Q: The target is a PTS EIIB type-3 domain-containing protein from Spiroplasma, possibly just one domain of it. Its sequence is: MKKGLLTCSGGFSTTMMAQALDNITIPDGIKWDALGISAGGFSNDTFADYEIVLVSPQIRFRFNEIKKICDSKNIKCMQIDPKLYVATQAKQLYEEIKLELAK

The starting binder is a nanobody of 121 residues: EVQLVESGGGLVQPGGSLRLSCAASGRTFSRLIMGWFRQAPGKGRELVASISGDGRTTYYPDSVEGRFTISRDNAKRMVYLQMNSLRAEDTAVYYCAALDISDPYDPEEYWGQGTQVTVSS

A model of the two together, with the target as the first chain:
Amino acid sequence: MKKGLLTCSGGFSTTMMAQALDNITIPDGIKWDALGISAGGFSNDTFADYEIVLVSPQIRFRFNEIKKICDSKNIKCMQIDPKLYVATQAKQLYEEIKLELAK
Amino acid sequence: EVQLVESGGGLVQPGGSLRLSCAASGRTFSRLIMGWFRQAPGKGRELVASISGDGRTTYYPDSVEGRFTISRDNAKRMVYLQMNSLRAEDTAVYYCAALDISDPYDPEEYWGQGTQVTVSS
């Protein structure tokens, strides 16, 4: 089972988005964790077990920081388009995730 | 601009039942996604149930599925959590929460003050 990480400010919306992604990606062998980082608490090792890291719209100001760490470890990293950061758009978000994974 | 007040917490024996209530005031209630979270001492908040604005879609994690039921009454602006077959590990402060995702750049979250549920013999 491969793992993806959803990074966020934390809270209700993040849990729902991770659940919505699990519902459609687990059959393809991908499971999602959620991590709240609004307070900045992560290290270079935080991302080590993940195939891809998603940066939610609420923390888009941290994208360059997260991308730099992911690039140094050959982990895929992408921002989530705000229009797709709702549970009903999880299929469309997964299409973008698949494109990022294929790079 | 949305206020949430929980009630119905208390002490219950293992195997017992409790029903939590959440009264909402403020903006249009039927647009809000509602949920219940719990937080045991020294742990993070855990989502235990959510329900869509129209009440048709619900979610439960494996730890409570089959034992907990979320429901809502949009006319009364109420959300409920029926908790059955309670176990010691269900002991936590339970929070009612509301989510407005009308602006996906700035989702608005509202939280109640919490109500204590203690499961102990």

Which part of the target matters here?

A: The site spans helical residues, including F12, S13, M16, Q19, A20, N23, R60 and P82, and loop residues, including G11, P57, Q58 and Y85 through Q89. Numbering is sequential along each chain, with no antibody scheme. Every structure and binding outcome here is computed, not measured.

Q: Each mutant is compared with the incumbent, the best design so far. Imagine the starting binder, which has no reliable pose, with L99N and E109D in CDR3. How does its affinity compare?

A: Predicted affinity is lower. This mutant also fails to settle on the target, so no contacts explain the difference.

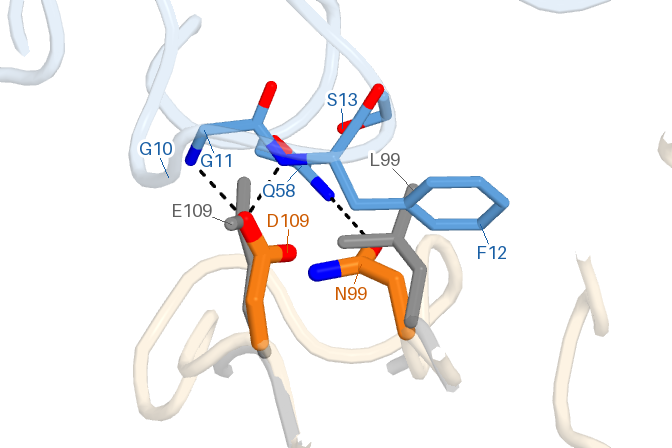
Binder replacements E109D and L99N near target G11, F12 and S13, with old side chains gray, new ones orange and target residues blue. Here and below, any dashes link polar atoms that lie close in one sampled model; the text follows the consensus of the predictions, so the two can differ.

Q: Take G35N in CDR1 and T57S in CDR2, neither position having defined contacts. Do they favour or disfavour binding?

A: They strongly favour predicted binding, and this mutant becomes the incumbent. A credible pose appears, with N35 grazing target F12 and M16, and S57 resting against target T88. Asparagine may fill space that glycine leaves empty, but either replacement could be responsible.

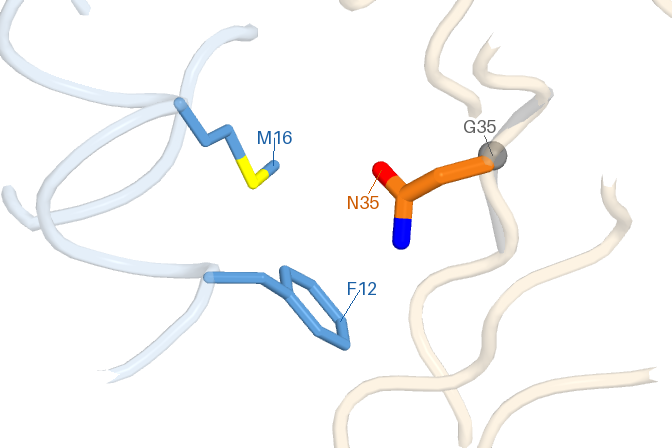
G35N beside target F12 and M16.

Q: Next are N35Q, I51F in CDR2 and P104K in CDR3. N35 grazes target F12 and M16, I51 has no steady contact, and P104 lies against target P82. Help or hurt?

A: They hurt predicted binding badly, and the pose dissolves. Losing proline may loosen CDR3, or the larger side chains may not fit.

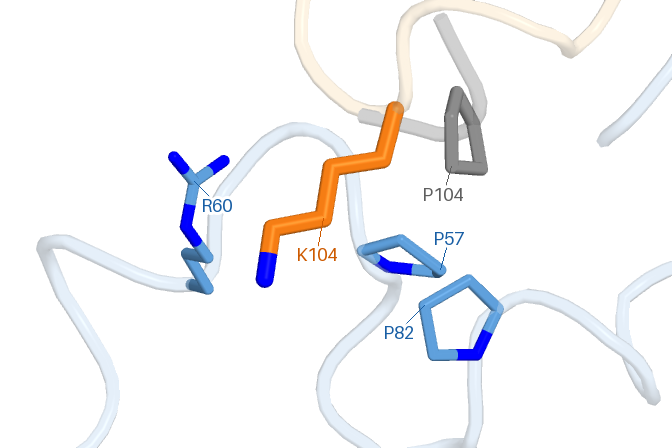
P104K with target P57, R60 and P82.

Q: Do S50V in CDR2 and L99I tend to improve or spoil binding? S50 brushes target M16, A87 and T88, while L99 packs against target F12.

A: Neither, by prediction, so the incumbent stays. V50 sits more snugly against the same residues and I99 keeps F12. Binder N35 also closes on F12, and binder F37 on T15 and M16. These modest hydrophobic side chains seem tolerated, though the added packing brings no evident gain.

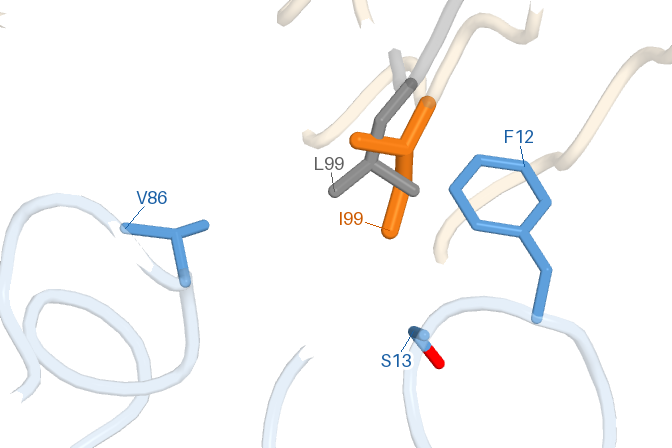
L99I near target F12, S13 and V86.

Q: Imagine I101N and Y110V in CDR3. I101 has no steady contact, and Y110 only skims target F12. How does affinity compare?

A: Predicted affinity is higher, making this the incumbent. N101 lightly touches target V86, V110 still skims F12, and the backbone of framework R45 gains a hydrogen bond to target Q19. With so little direct contact, the benefit may come from how the loop settles.

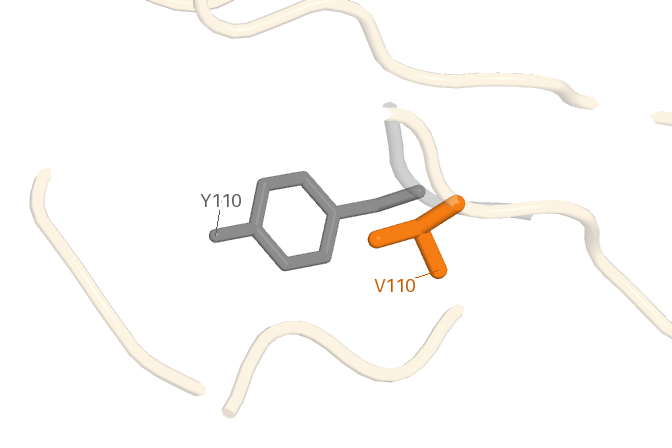
Y110V, with no target residue close enough to be drawn.

Q: Do N35G, N101T and V110Y favour or disfavour binding? The present residues lightly touch the target: N35 at F12 and M16, N101 at V86, and V110 at F12.

A: They strongly disfavour it in the prediction, leaving no dependable pose. Y110 is compatible with a pose in earlier designs, so suspicion falls more on G35 or T101.

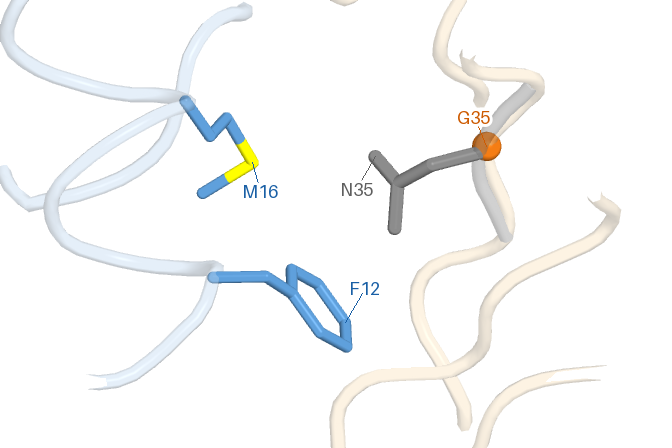
N35G beside target F12 and M16.

Q: What about S50K with N101T? S50 brushes target M16, A87 and T88, and N101 brushes target V86. Help or hurt?

A: They hurt predicted binding greatly, and the binder has no settled position. A long, charged lysine probably suits this largely nonpolar patch poorly, though T101 features in this loss and the preceding one.

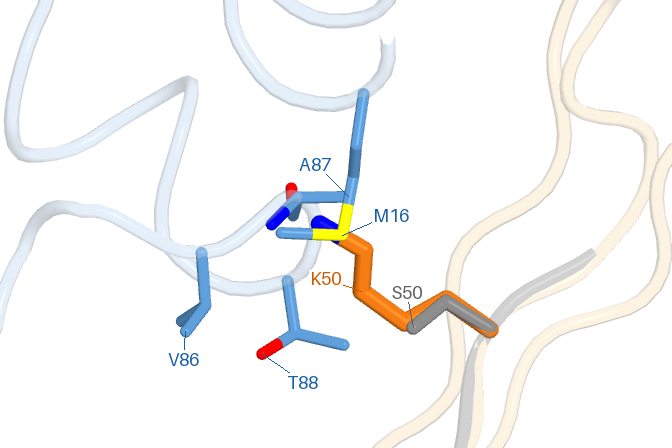
S50K facing target M16, V86, A87 and T88.

Q: Do L99V, N101F and Y105F, all in CDR3, improve or spoil binding? L99 lies against target F12, N101 grazes target V86, and Y105 covers target P57, R60 and P82.

A: They are predicted to spoil it severely. Yet V99 and F105 keep the same partners, and F101 presses more closely on V86. The contacts do not explain this result.

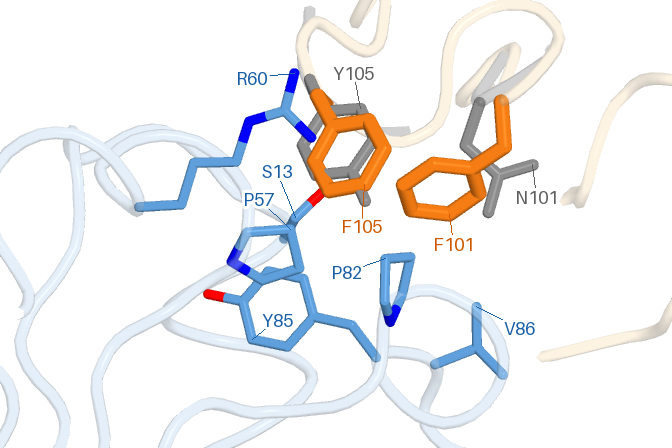
Y105F and N101F among target P57, R60, P82 and V86.

Q: Imagine S57R and L99F, where binder S57 rests on target T88 and L99 on target F12. How does affinity compare?

A: Predicted affinity is much lower, with no trustworthy pose. Both replacements add bulk at existing contacts, so crowding at either is plausible.

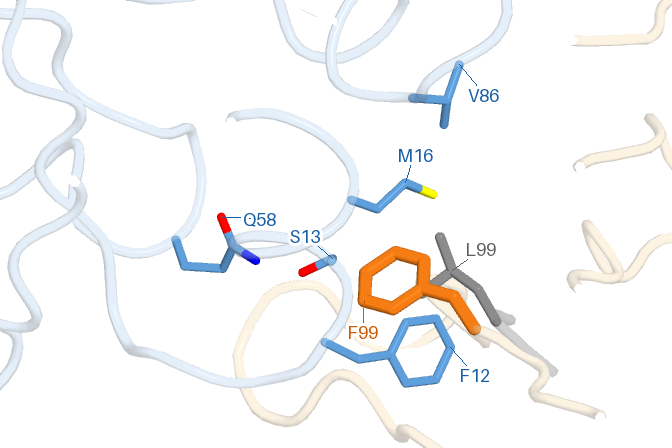
L99F near target F12, S13, M16 and V86.

Q: Do S50T and S57N favour or disfavour binding? S50 brushes target M16, A87 and T88, and S57 sits against T88.

A: They heavily disfavour predicted binding. Both new residues pack against T88, but position 50 loses M16 and A87, and binder R45 loses its backbone hydrogen bond to Q19. Slightly larger side chains here may shift the whole binder.

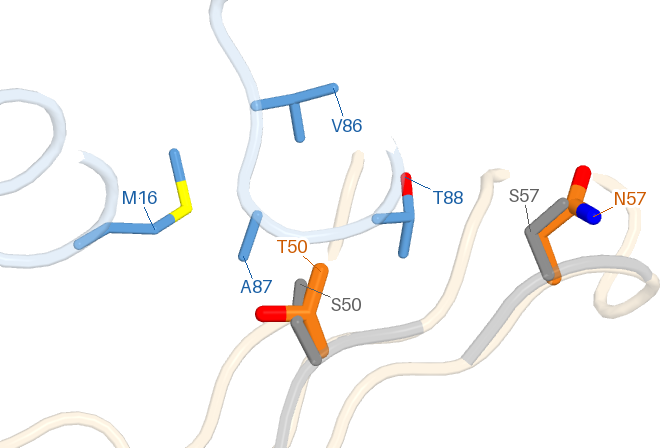
S50T and S57N with target M16, A87 and T88.

Q: Now A98T and E109P in CDR3. A98 skims target F12. E109 packs against target G11 and F12, and hydrogen-bonds to the backbone of F12 and S13 and to the S13 side chain. Help or hurt?

A: They hurt badly in the prediction, and the pose is lost. A carboxylate suits the exposed backbone NH groups at the start of a helix, and proline cannot reproduce those bonds. T98 may contribute too.

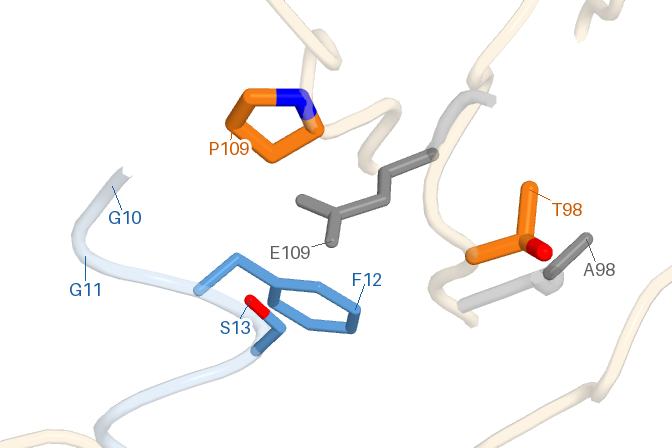
E109P and A98T near target G11, F12 and S13.

Q: Do A97Q, L99F and Y105R improve or spoil binding? In CDR3, A97 and L99 both contact target F12, while Y105 covers target P57, R60 and P82.

A: They are expected to spoil it greatly, with no clear pose surviving. Glutamine may crowd F12, and arginine would bring positive charge next to R60, but their effects cannot be separated from that of F99.

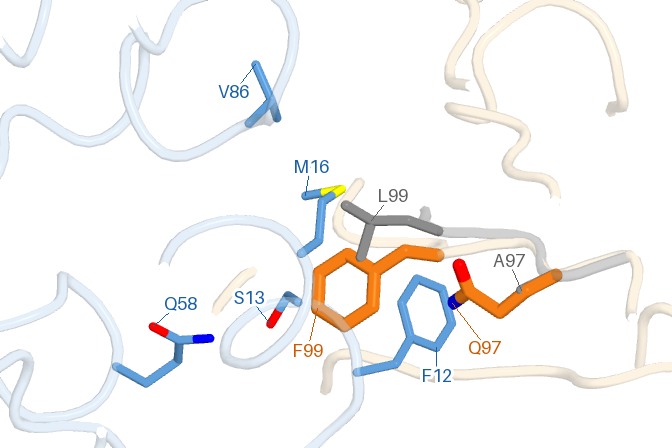
L99F and A97Q around target F12, S13 and M16.

Q: Imagine A98W, Y105Q and E109W. A98 skims target F12, Y105 lies over target P57, R60 and P82, and E109 hydrogen-bonds to target F12 and S13. How does affinity compare?

A: Predicted affinity is far lower, and the binder finds no consistent placement. Tryptophan at 109 removes the carboxylate, and the bulky rings probably overfill the space around F12.

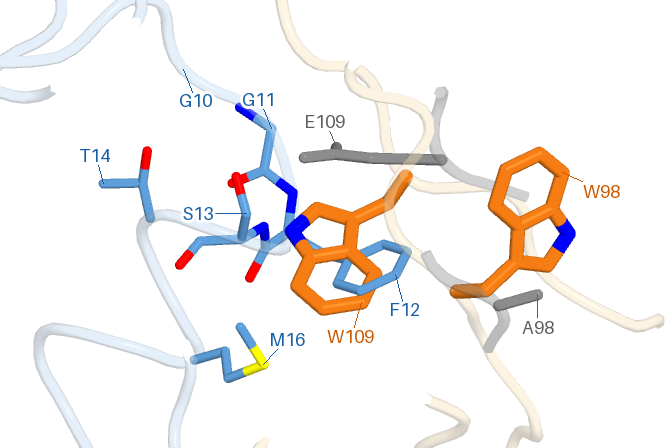
E109W and A98W near target G11, F12, S13 and M16.

Q: Do L99I and Y105S favour or disfavour binding? L99 meets target F12, and Y105 meets target P57, R60 and P82.

A: They disfavour predicted binding. I99 retains F12, but S105 only grazes P57 and Q58. Since I99 appears in an earlier neutral mutant, the likelier cause is serine being too short to reach R60 and P82.

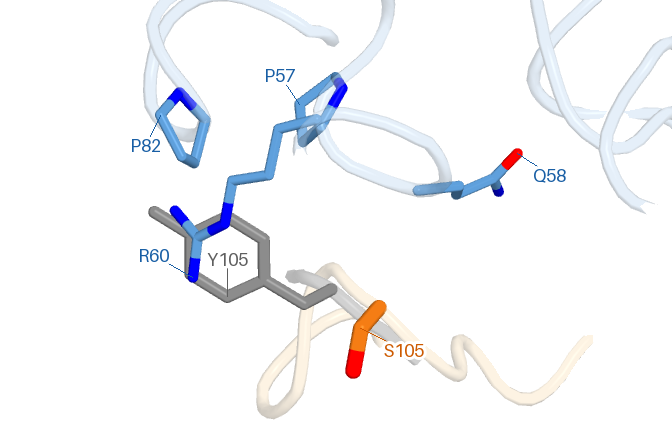
Y105S with target P57, Q58, R60 and P82.

Q: Consider L32Y and I33H in CDR1, plus Y105E. L32 has no steady contact, I33 brushes target V86, and Y105 covers target P57, R60 and P82. Help or hurt?

A: They help predicted binding, and this mutant becomes the incumbent. E105 gives up the prolines but packs against R60 and forms a salt bridge with it. H33 packs against V86, while Y32 makes no steady contact. Binder F37 gains packing on M16, and binder P104 on R60. Charge pairing is an attractive explanation, though the CDR1 replacements may share the credit.

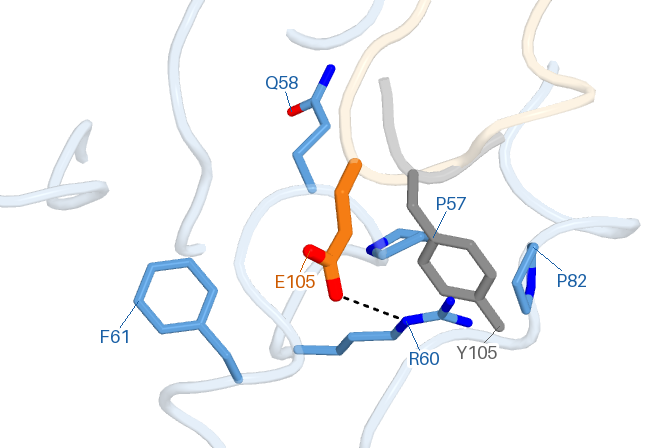
Y105E with target P57, R60, F61 and P82.

Q: Do I51L and S52R in CDR2, with L99F, improve or spoil binding? I51 and S52 just reach target T88, and L99 lies against target F12 and S13.

A: They are predicted to spoil it, despite added contacts. L51 still grazes T88, R52 hydrogen-bonds to Q89, and F99 extends to M16, Y85 and V86. Binder N101 gains a hydrogen bond to the P82 backbone, and binder E109 packs against S13. So phenylalanine at 99 can fit a pose, and the contacts leave the decline unexplained.

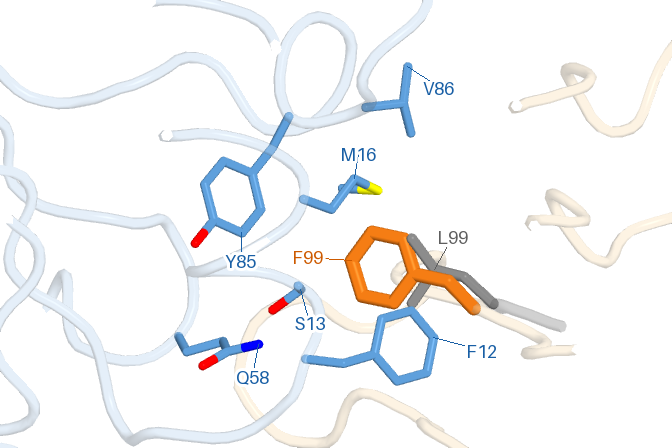
L99F among target F12, S13, M16, Y85 and V86.

Q: Imagine H33I and E109D. H33 rests on target V86, while E109 packs against target G11 and F12 and hydrogen-bonds to the F12 backbone and S13. How does affinity compare?

A: Predicted affinity is much lower, without a convincing pose. Earlier incumbents hold a pose with I33, which points toward D109. Aspartate keeps the charge but may be too short for those hydrogen bonds.

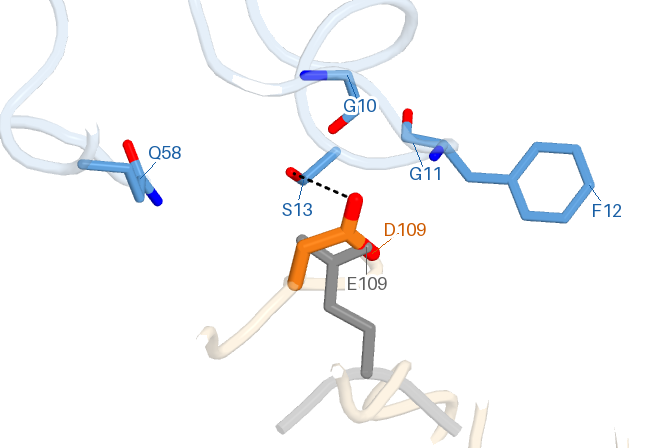
E109D near target G11, F12, S13 and Q58.

Q: Do I51V, S57N and Y59L in CDR2 favour or disfavour binding? I51 grazes target T88, S57 rests on it, and Y59 spans target A20, A87 and T88.

A: They strongly disfavour predicted binding, although each position keeps its partners. Binder Y60 even gains a backbone hydrogen bond to N23, binder L99 reaches M16, and binder N101 bonds to the Y85 backbone. The contacts offer no clear reason, though N57 appears in an earlier heavy loss too.

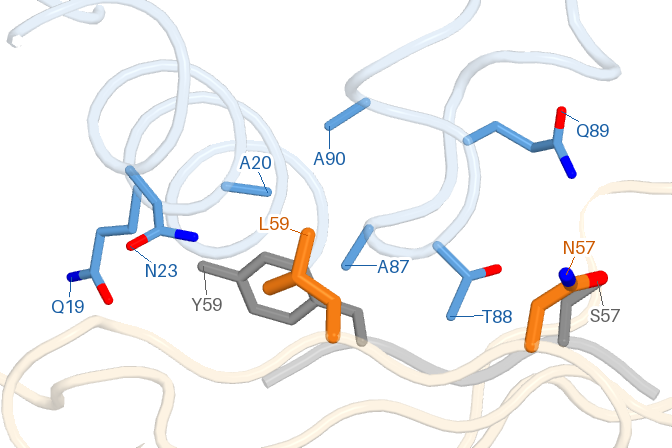
Y59L and S57N with target A20, A87 and T88.

Q: And T58S with Y59N in CDR2? Binder T58 skims target T88, and Y59 spans target A20, A87 and T88. Help or hurt?

A: They hurt predicted binding greatly. S58 still skims T88, and N59 keeps A87 and T88 but loses A20. Binder P104 loses R60, while L99 gains M16 and N101 bonds to the Y85 backbone. Both mutants lacking Y59 fare badly, suggesting that its broad ring suits this shallow surface.

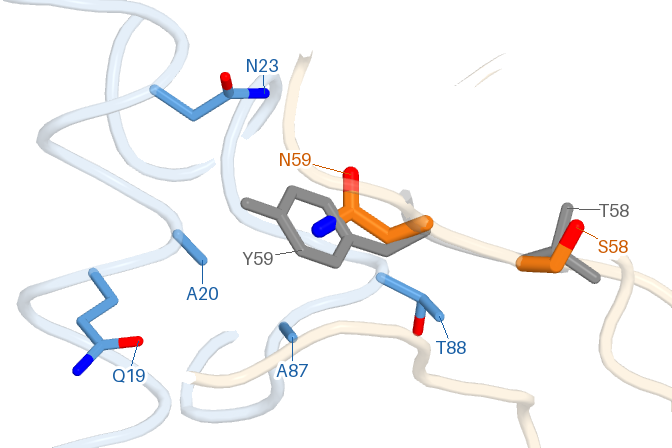
Y59N and T58S near target A20, A87 and T88.

Q: Which design is best overall?

A: The one carrying L32Y, I33H, G35N, T57S, I101N, Y105E and Y110V. It has a confidently modelled interface and far better predicted binding than the start. Its sequence is: EVQLVESGGGLVQPGGSLRLSCAASGRTFSRYHMNWFRQAPGKGRELVASISGDGRSTYYPDSVEGRFTISRDNAKRMVYLQMNSLRAEDTAVYYCAALDNSDPEDPEEVWGQGTQVTVSS

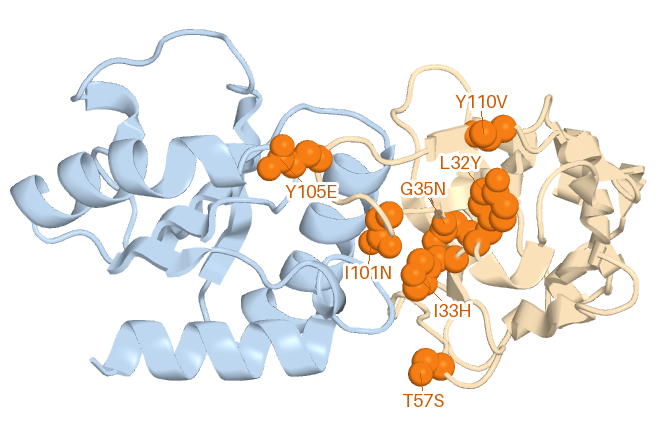
The whole final complex, with the target pale blue, the binder pale orange and side chains that differ from the start as orange spheres.

Q: What does this target want from a binder?

A: The predictions favour a hydrophobic cradle for target F12, built from binder F37, small A97, aliphatic L99 and W111, with F37 and L47 covering target M16. They favour glutamate at 109 to hydrogen-bond with target F12 and S13, and proline at 104 beside glutamate at 105 to engage target R60, while P107 meets target Q58.

Along target V86 to T88, they favour histidine at 33, a small serine at 57 and aromatic Y59, which also reaches target A20. The best design keeps asparagine at 35 and 101. The backbones of binder R45 and L47 bond to target Q19, and that of D62 to target N23.

The predictions disfavour mutants that shorten or remove E109, put bulk at 97 to 99, add positive charge at 50, 57, 104 or 105, enlarge S57 or drop the ring at 59. Because replacements always come in groups, these preferences are inferences, and extra contacts alone do not ensure better predicted binding.